# Side-chain swaps in a minibinder against DNA phosphorothioation-associated protein 4

A helical phenylalanine, flanked by alanines and leucines, marks the site studied here on DNA phosphorothioation-associated protein 4 from Betaproteobacteria. The binder is a three-helix miniprotein of 90 residues. All structures and effects on binding come from computation, not measurement.

Target sequence, possibly a single domain: MVERRIRFARDKQELIRKFLSVDDGTGPFKLQADVIAFSAALGAARGRREPLPDSLAEPIRQDVFDRQGYDTLINLLAVQAEQSATILEDSDEMIAKRSLVFEEFANGGLSILAEETKGQVDFSQAILLMVSDTRKRDSVDTPTFDLSKLKI

Starting binder: MSDIEKKAKLELYSSVFSILLPMLERGLKNGEEDKSDDDKKKVKKWKKVAKKLLKKLKDQFDKKFDDDDDEDVKELKEEFKDVLEELKKA

Predicted structure:
Amino acid sequence: MVERRIRFARDKQELIRKFLSVDDGTGPFKLQADVIAFSAALGAARGRREPLPDSLAEPIRQDVFDRQGYDTLINLLAVQAEQSATILEDSDEMIAKRSLVFEEFANGGLSILAEETKGQVDFSQAILLMVSDTRKRDSVDTPTFDLSKLKI
Amino acid sequence: MSDIEKKAKLELYSSVFSILLPMLERGLKNGEEDKSDDDKKKVKKWKKVAKKLLKKLKDQFDKKFDDDDDEDVKELKEEFKDVLEELKKA
């Protein structure tokens, strides 16, 4: 029976701590899994997927993510990345592939967080700024799809 | 949940929704342009899975923001509903 854990880069550990509301962090998130899931969604939305480095932090059991409902996020990112439903099969190989997609999008998203929070001292405010409607990213649009595209 | 934590998690769901839409659009277009029986079966399976995942995502979102009167929450709930209704037609 294969133990399921979500890995992340050792050099991202301190960044994650800053985004927590505990452990002397100034961020809004209660769990490391929350920061990692947010980062995976951010990485996927911005098209940033980065392989894990050799040096890894203590991995987090996947049931921590599942209890927060992030198993659906993992499945969606896997299907989006593979463009195929076969990645959702219940084999050990496909389960590992889904986890890897999620881990790499999370690593990419953590890189975005590091870049966009450089110089910040209040990481709750940093998150607020990132999600604000006043973002100035001209070439990285939120997907332009609206409901009219689906009605075609 | 604090206001900032709520805004962050709302952005998480919005980002996930934004990557879901192009995935759904691609599946619908491929289904119309299928040329082999095997490709048609793969597209049908993909559409069914995508619809199921979207419904599960919506159910999770609705549960997490159950009693929230926030206008951004209301807008995303309606977007989920509208997409699911269009998928039932497709």
């Amino acid at each position: 029976m294969v133990e399921r854990r979500i890995r992340f880069a050792r050099d991202k550990q301190e960044l994650i701590r800053k985004f927590l509301s505990v452990d002397d962090g100034t961020g809004p998130f209660k769990l490391q899994a929350d920061v990692i899931a947010f980062s995976a969604a951010l990485g996927a939305a911005r098209g940033r997927r980065e392989p894990l480095p050799d040096s890894l932090a203590e991995p987090i059991r996947q049931d921590v993510f599942d209890r927060q409902g992030y198993d659906t996020l993992i499945n969606l990112l896997a299907v989006q990345a593979e463009q195929s439903a076969t990645i959702l099969e219940d084999s050990d190989e496909m389960i590992a592939k889904r986890s890897l997609v999620f881990e790499e999008f999370a690593n990419g998203g953590l890189s975005i967080l590091a870049e966009e929070t450089k110089g910040q001292v209040d990481f709750s405010q940093a998150i607020l700024l990132m999600v604000s409607d006043t973002r100035k990213r001209d070439s990285v649009d939120t997907p332009t799809f609206d409901l009219s595209k689906l009605k075609i | 949940m604090s206001d900032i934590e709520k805004k962050a998690k709302l952005e998480l769901y919005s980002s996930v929704f934004s990557i879901l839409l192009p995935m759904l659009e691609r599946g619908l277009k491929n289904g119309e342009e299928d040329k082999s029986d095997d490709d048609k079966k793969k597209v049908k399976k993909w559409k069914k899975v995508a619809k199921k995942l979207l419904k599960k995502l919506k159910d999770q979102f609705d549960k997490k923001f159950d009693d929230d009167d926030d206008e951004d929450v209301k807008e995303l709930k309606e977007e989920f509903k509208d997409v699911l209704e269009e998928l039932k037609k497709a």

The binder's first helix lies across target Phe38 and Ala41, its second runs past target Thr72 and Leu76, and its third reaches target Leu147 and Leu150. Every swap is in the binder, and each variant is built on the working design, the best one so far.

## Ser15Met and Lys56Arg

Ser15, in the first helix, rests against target Ala41. Lys56, in the second, forms a salt bridge with target Asp71 and touches Thr72. This variant is predicted to bind more tightly than the starting binder and becomes the working design.

Met15 reaches target Phe38, Ala41, Leu42 and Ala45, while Arg56 only grazes Asp71 and Thr72. A long nonpolar side chain covering a patch that serine leaves open is the likelier cause, although the swaps are not separated.

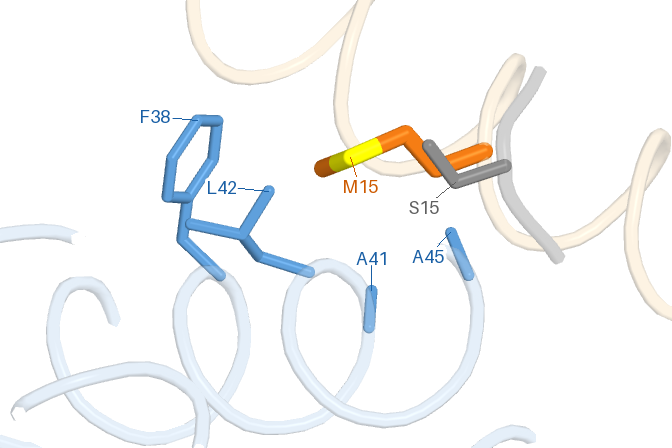
Ser15Met beside target Phe38, Ala41, Leu42 and Ala45, with the old side chain gray, the new one orange and target residues blue. These views use one predicted model apiece and draw its polar contacts as dashes; the text counts only contacts that most of the models share.

## Leu12Ala, Glu32His and Trp46His

In the first helix, Leu12 sits against target Ala37, Phe38, Ala41 and Tyr70, and Glu32 makes no lasting contact. Trp46, in the second, touches target Val79. With these swaps, the binder ends up binding far worse in the model, and they are dropped.

Ala12 hardly reaches Phe38 and Ala41, and binder Glu11 also loses Phe38. His46 hydrogen-bonds to the backbone of target Gln83, while His32 stays free. A hydrophobic gap at position 12 is a plausible cause, but it is not isolated.

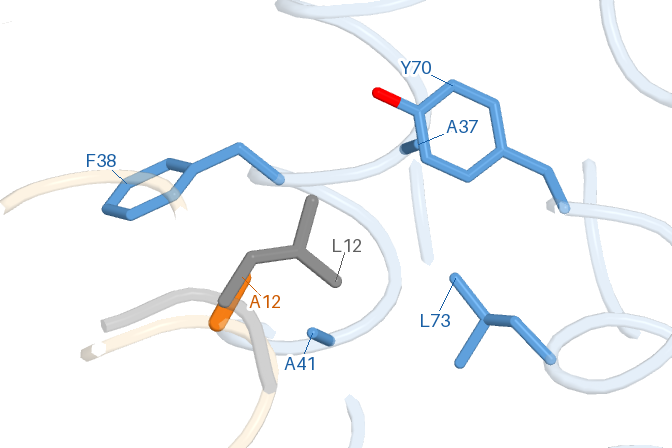
Leu12Ala with target Ala37, Phe38, Ala41, Tyr70 and Leu73.

## Arg26Gln

Arg26, late in the first helix, brushes target Gln83. Predicted binding is preserved in this mutant, and the working design stays unchanged. Gln26 has no persistent partner, which suggests that the arginine's light contact contributes little.

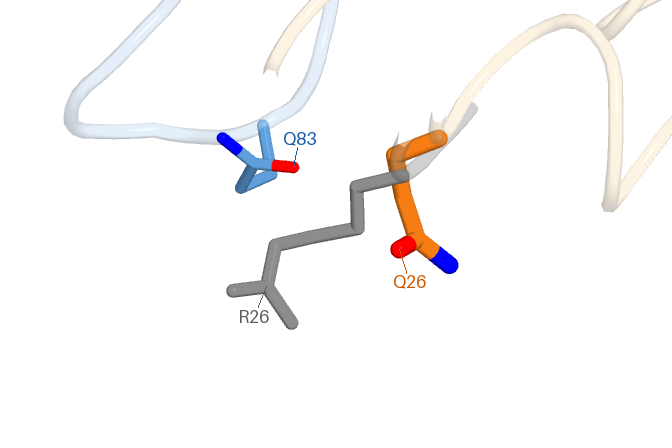
Arg26Gln with target Gln83.

## Lys9Met and Gln60Asn

Lys9, in the first helix, forms a salt bridge with target Asp34. Gln60, in the second, touches target Gly69 and hydrogen-bonds to Thr72. The computed result points to tighter binding, and both swaps enter the working design.

Met9 trades the salt bridge for contact with the rings of target Phe29 and Tyr70. The shorter Asn60 keeps the Thr72 bond and also bonds to the Gly69 backbone. Either nonpolar burial or a closer polar fit could account for the gain.

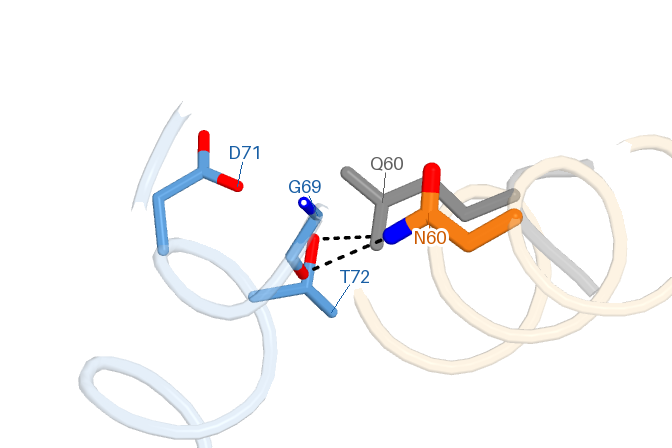
Gln60Asn with target Gly69, Asp71 and Thr72.

## Ala8Ile and Lys77Glu

Ala8, in the first helix, lies against target Phe29, and Lys77, in the third, is clear of the target. The pair yields a weaker predicted binder and is set aside.

Ile8 touches target Pro28, Phe29, Phe38 and Ile127, but binder Glu5 loses Pro28 and Lys30. The branched side chain may crowd a space suited to alanine. Glu77 makes no contact, though an effect of its reversed charge cannot be excluded.

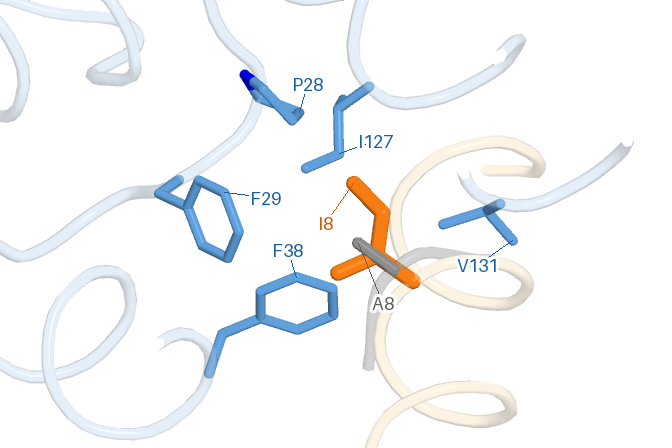
Ala8Ile with target Pro28, Phe29, Phe38, Ile127 and Val131.

## Ile4Asp and Leu21Lys

In the first helix, Ile4 meets target Pro28 and Ser124, and Leu21 meets target Phe145. This variant is expected to bind about as tightly as the working design and is not adopted.

Asp4 keeps only Ser124, and Lys21 still touches Phe145, perhaps through its aliphatic stem. Both positions probably have enough access to solvent to accommodate a charge.

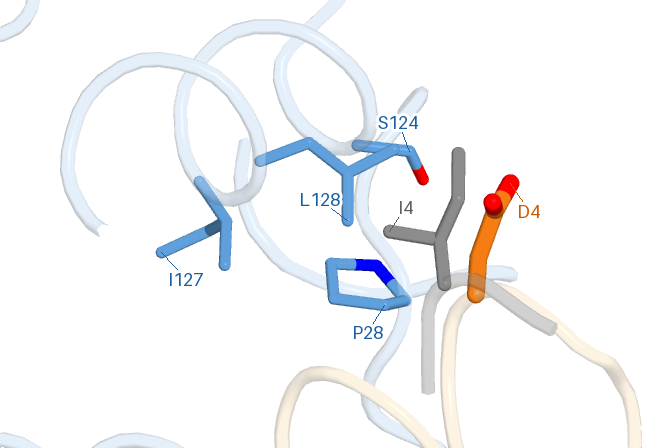
Ile4Asp with target Pro28, Ser124, Ile127 and Leu128.

## Trp46Leu and Arg56Lys

In the second helix, Trp46 contacts target Val79 and Gln83, while Arg56 skims target Thr72 and Asn75. The modelled binder ends up binding about as well as before, so neither swap is kept.

Leu46 touches target Gln83 and Ser84, and Lys56 grazes Thr72. Neither the large ring nor arginine seems necessary, which supports Met15 as the source of the earlier gain.

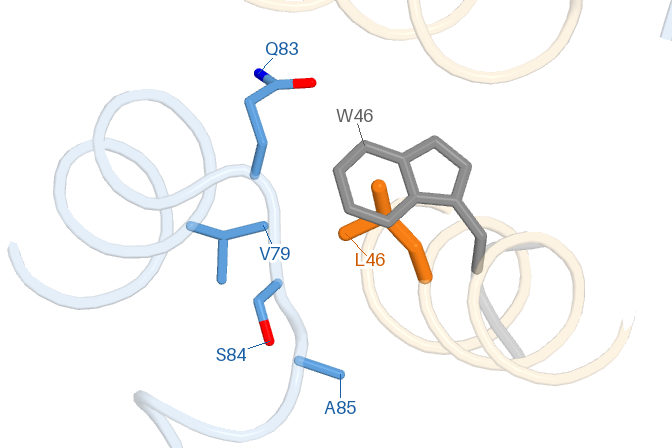
Trp46Leu with target Val79, Gln83, Ser84 and Ala85.

## Leu12Arg and Ile19Gly

On the same face of the first helix, Leu12 touches target Ala37 and Phe38, and Ile19 spans target Ala44, Ala45, Leu76 and Gln80. Predicted binding is greatly diminished in this mutant, which is discarded.

The binder shifts on the target. Arg12 still reaches Ala37 and Phe38, along with Tyr70, but brings a charge into nonpolar surroundings. Gly19 retains only a faint contact with Gln80, and glycine tends to destabilize helices. Either swap could be responsible.

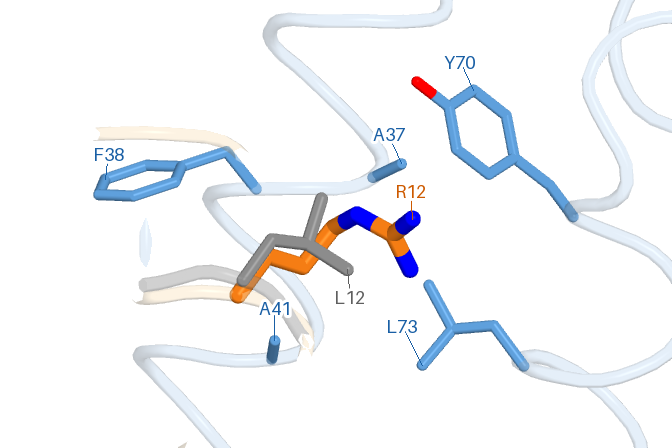
Leu12Arg with target Ala37, Phe38, Ala41, Tyr70 and Leu73.

## Met23Ile and Lys89Arg

Met23, in the first helix, lies against target Val79 and Gln80, and Lys89, near the C-terminus, has no regular partner. The prediction indicates similar binding, and the working design stands.

Ile23 keeps the same neighbors, and Arg89 remains free. Both swaps conserve side-chain character, which probably explains the lack of effect.

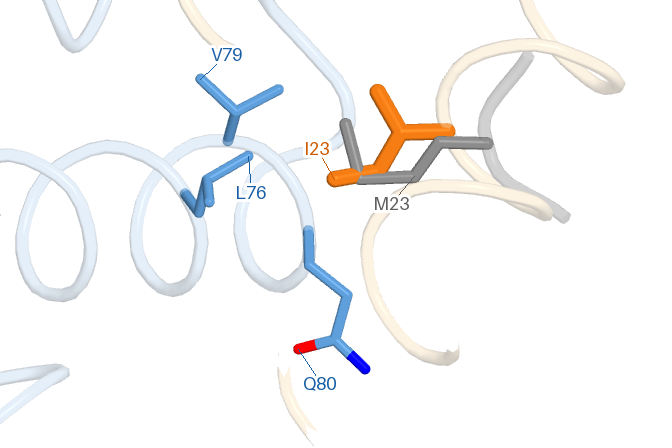
Met23Ile with target Leu76, Val79 and Gln80.

## Pro22Asn

Pro22 sits within the first helix without a stable contact to the target. Its replacement gives a better predicted binder and is carried forward.

Asn22 hydrogen-bonds to target Gln80, and binder Ile19 gains target Ala41 and Leu77, although binder Leu57 and Asn60 lose Thr72. Proline lacks the backbone hydrogen that a regular helix needs, so removing it may seat the helix better, apart from any benefit of the new bond.

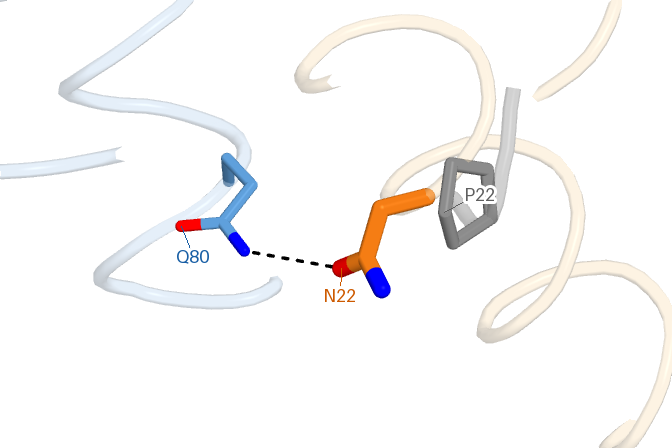
Pro22Asn with target Gln80.

## Arg26Gln and Asn30Gln

Toward the end of the first helix, Arg26 touches target Gln83, while Asn30 stays off the interface. This variant is computed to bind about as tightly as the working design and is not retained.

Gln26 only brushes Gln83, and Gln30 finds no partner, consistent with both positions being peripheral.

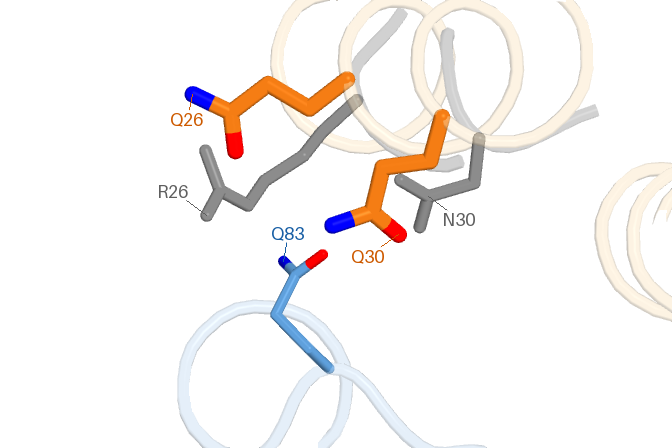
Arg26Gln and Asn30Gln with target Gln83.

## Val16Ala, Gly31Ala and Asp39Met

Val16, in the first helix, contacts target Leu73. Neither Gly31 in that helix nor Asp39 in the second engages the target. The binder ends up with better predicted binding, and all three swaps join the working design.

Ala16 only grazes target Leu73 and Leu76, Ala31 and Met39 make no contact, and binder Val43 gains target Ile152. The contacts do not readily explain the gain. Each new residue favors helix more than its predecessor, so the effect may be indirect.

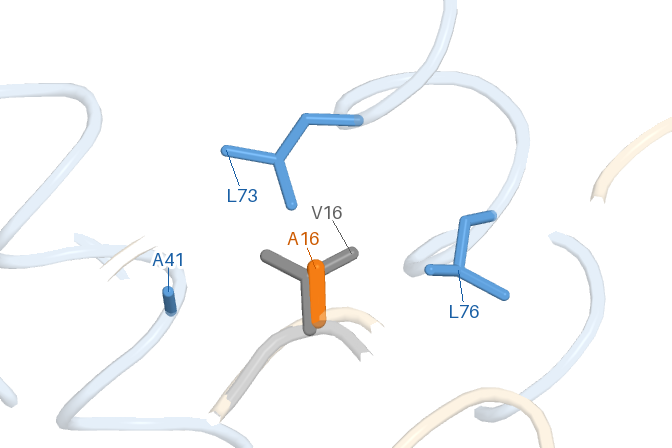
Val16Ala with target Ala41, Leu73 and Leu76.

## Trp46Gly

Trp46, in the second helix, covers target Val79, Gln83 and Ser84. Modelled binding is preserved in this mutant, and the working design keeps its tryptophan.

Gly46 loses all these contacts, so the ring appears dispensable despite its size. This also strengthens the case that Leu12Ala, more than Trp46His, caused that earlier loss.

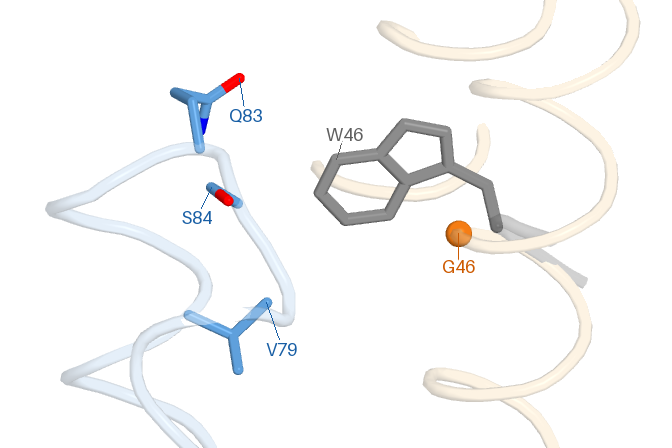
Trp46Gly with target Val79, Gln83 and Ser84.

## Leu28Ile and Arg56Ile

Leu28, in the first helix, lightly touches target Lys149 and Leu150. Arg56, in the second, now forms a salt bridge with target Asp71 and contacts Thr72. The calculation suggests comparable binding, and the swaps are left out.

Ile28 remains a marginal contact, now also near target Ile152. Ile56 keeps Thr72 without the salt bridge, implying that this charge pair adds little.

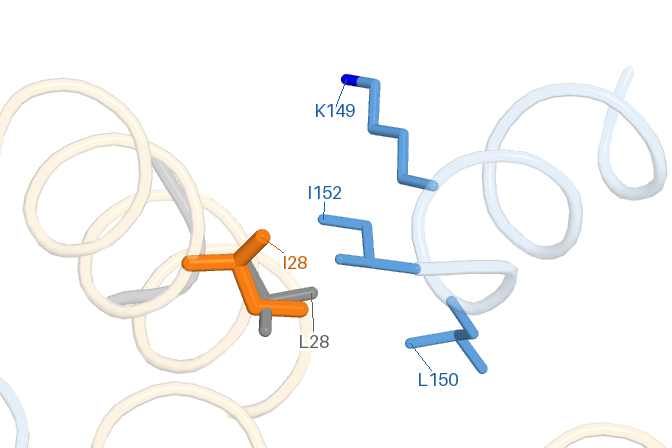
Leu28Ile with target Lys149, Leu150 and Ile152.

## Arg26Gln and Lys44Glu

Arg26, in the first helix, rests against target Gln83, and Lys44, in the second, has no consistent contact. The pair is predicted to be a neutral change and is not taken up.

Gln26 keeps Gln83, and Glu44 stays free. Binder Lys47 loses a hydrogen bond to the backbone of target Ile152, apparently at little cost.

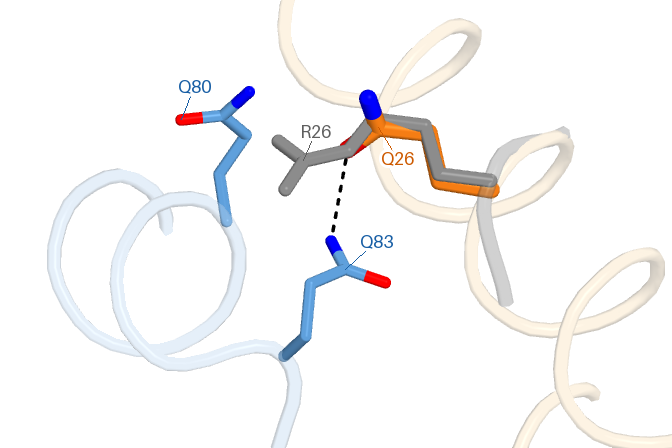
Arg26Gln with target Gln80 and Gln83.

## The final design

The best design overall carries Lys9Met, Ser15Met, Val16Ala, Pro22Asn, Gly31Ala, Asp39Met, Lys56Arg and Gln60Asn. It is predicted to bind far better than the starting binder, and its interface is modelled with confidence.

Final binder: MSDIEKKAMLELYSMAFSILLNMLERGLKNAEEDKSDDMKKKVKKWKKVAKKLLKRLKDNFDKKFDDDDDEDVKELKEEFKDVLEELKKA

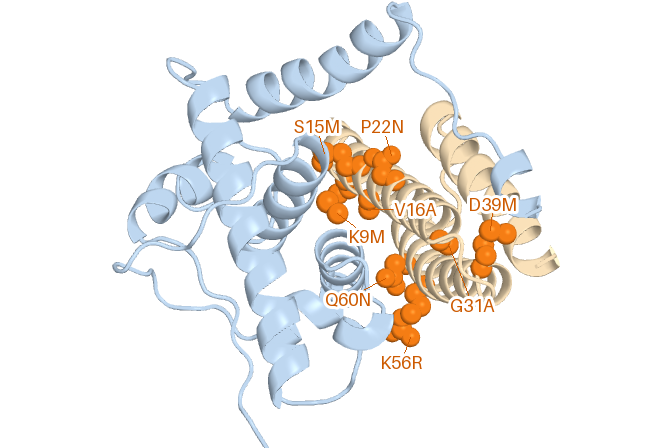
The final complex, with the target pale blue, the binder pale orange and side chains that differ from the start as orange spheres.

## What the predictions favor

The predictions favor a nonpolar stripe on the binder's first helix: leucine at 12 against target Ala37 and Phe38, methionine at 15 across Phe38, Ala41, Leu42 and Ala45, and isoleucine at 19 between the target's alanines and Leu76. Methionine at 9, against target Phe29 and Tyr70, appears to extend it, while alanine suits binder positions 8 and 16. These assignments are inferences, because each position changes only alongside others.

Asparagine is favored over proline at binder position 22, the only gain traced to a single swap, though its bond to target Gln80 does not persist in the final model. Asparagine also fits at 60, bonding to target Gly69 and Thr72. Binder positions 4, 21, 26, 46 and 56 tolerate quite different side chains, and 23 accepts methionine or isoleucine.

The changes to avoid, on these predictions, are shrinking or charging position 12, stripping the side chain from 19, adding bulk at 8 and interrupting the first helix with proline.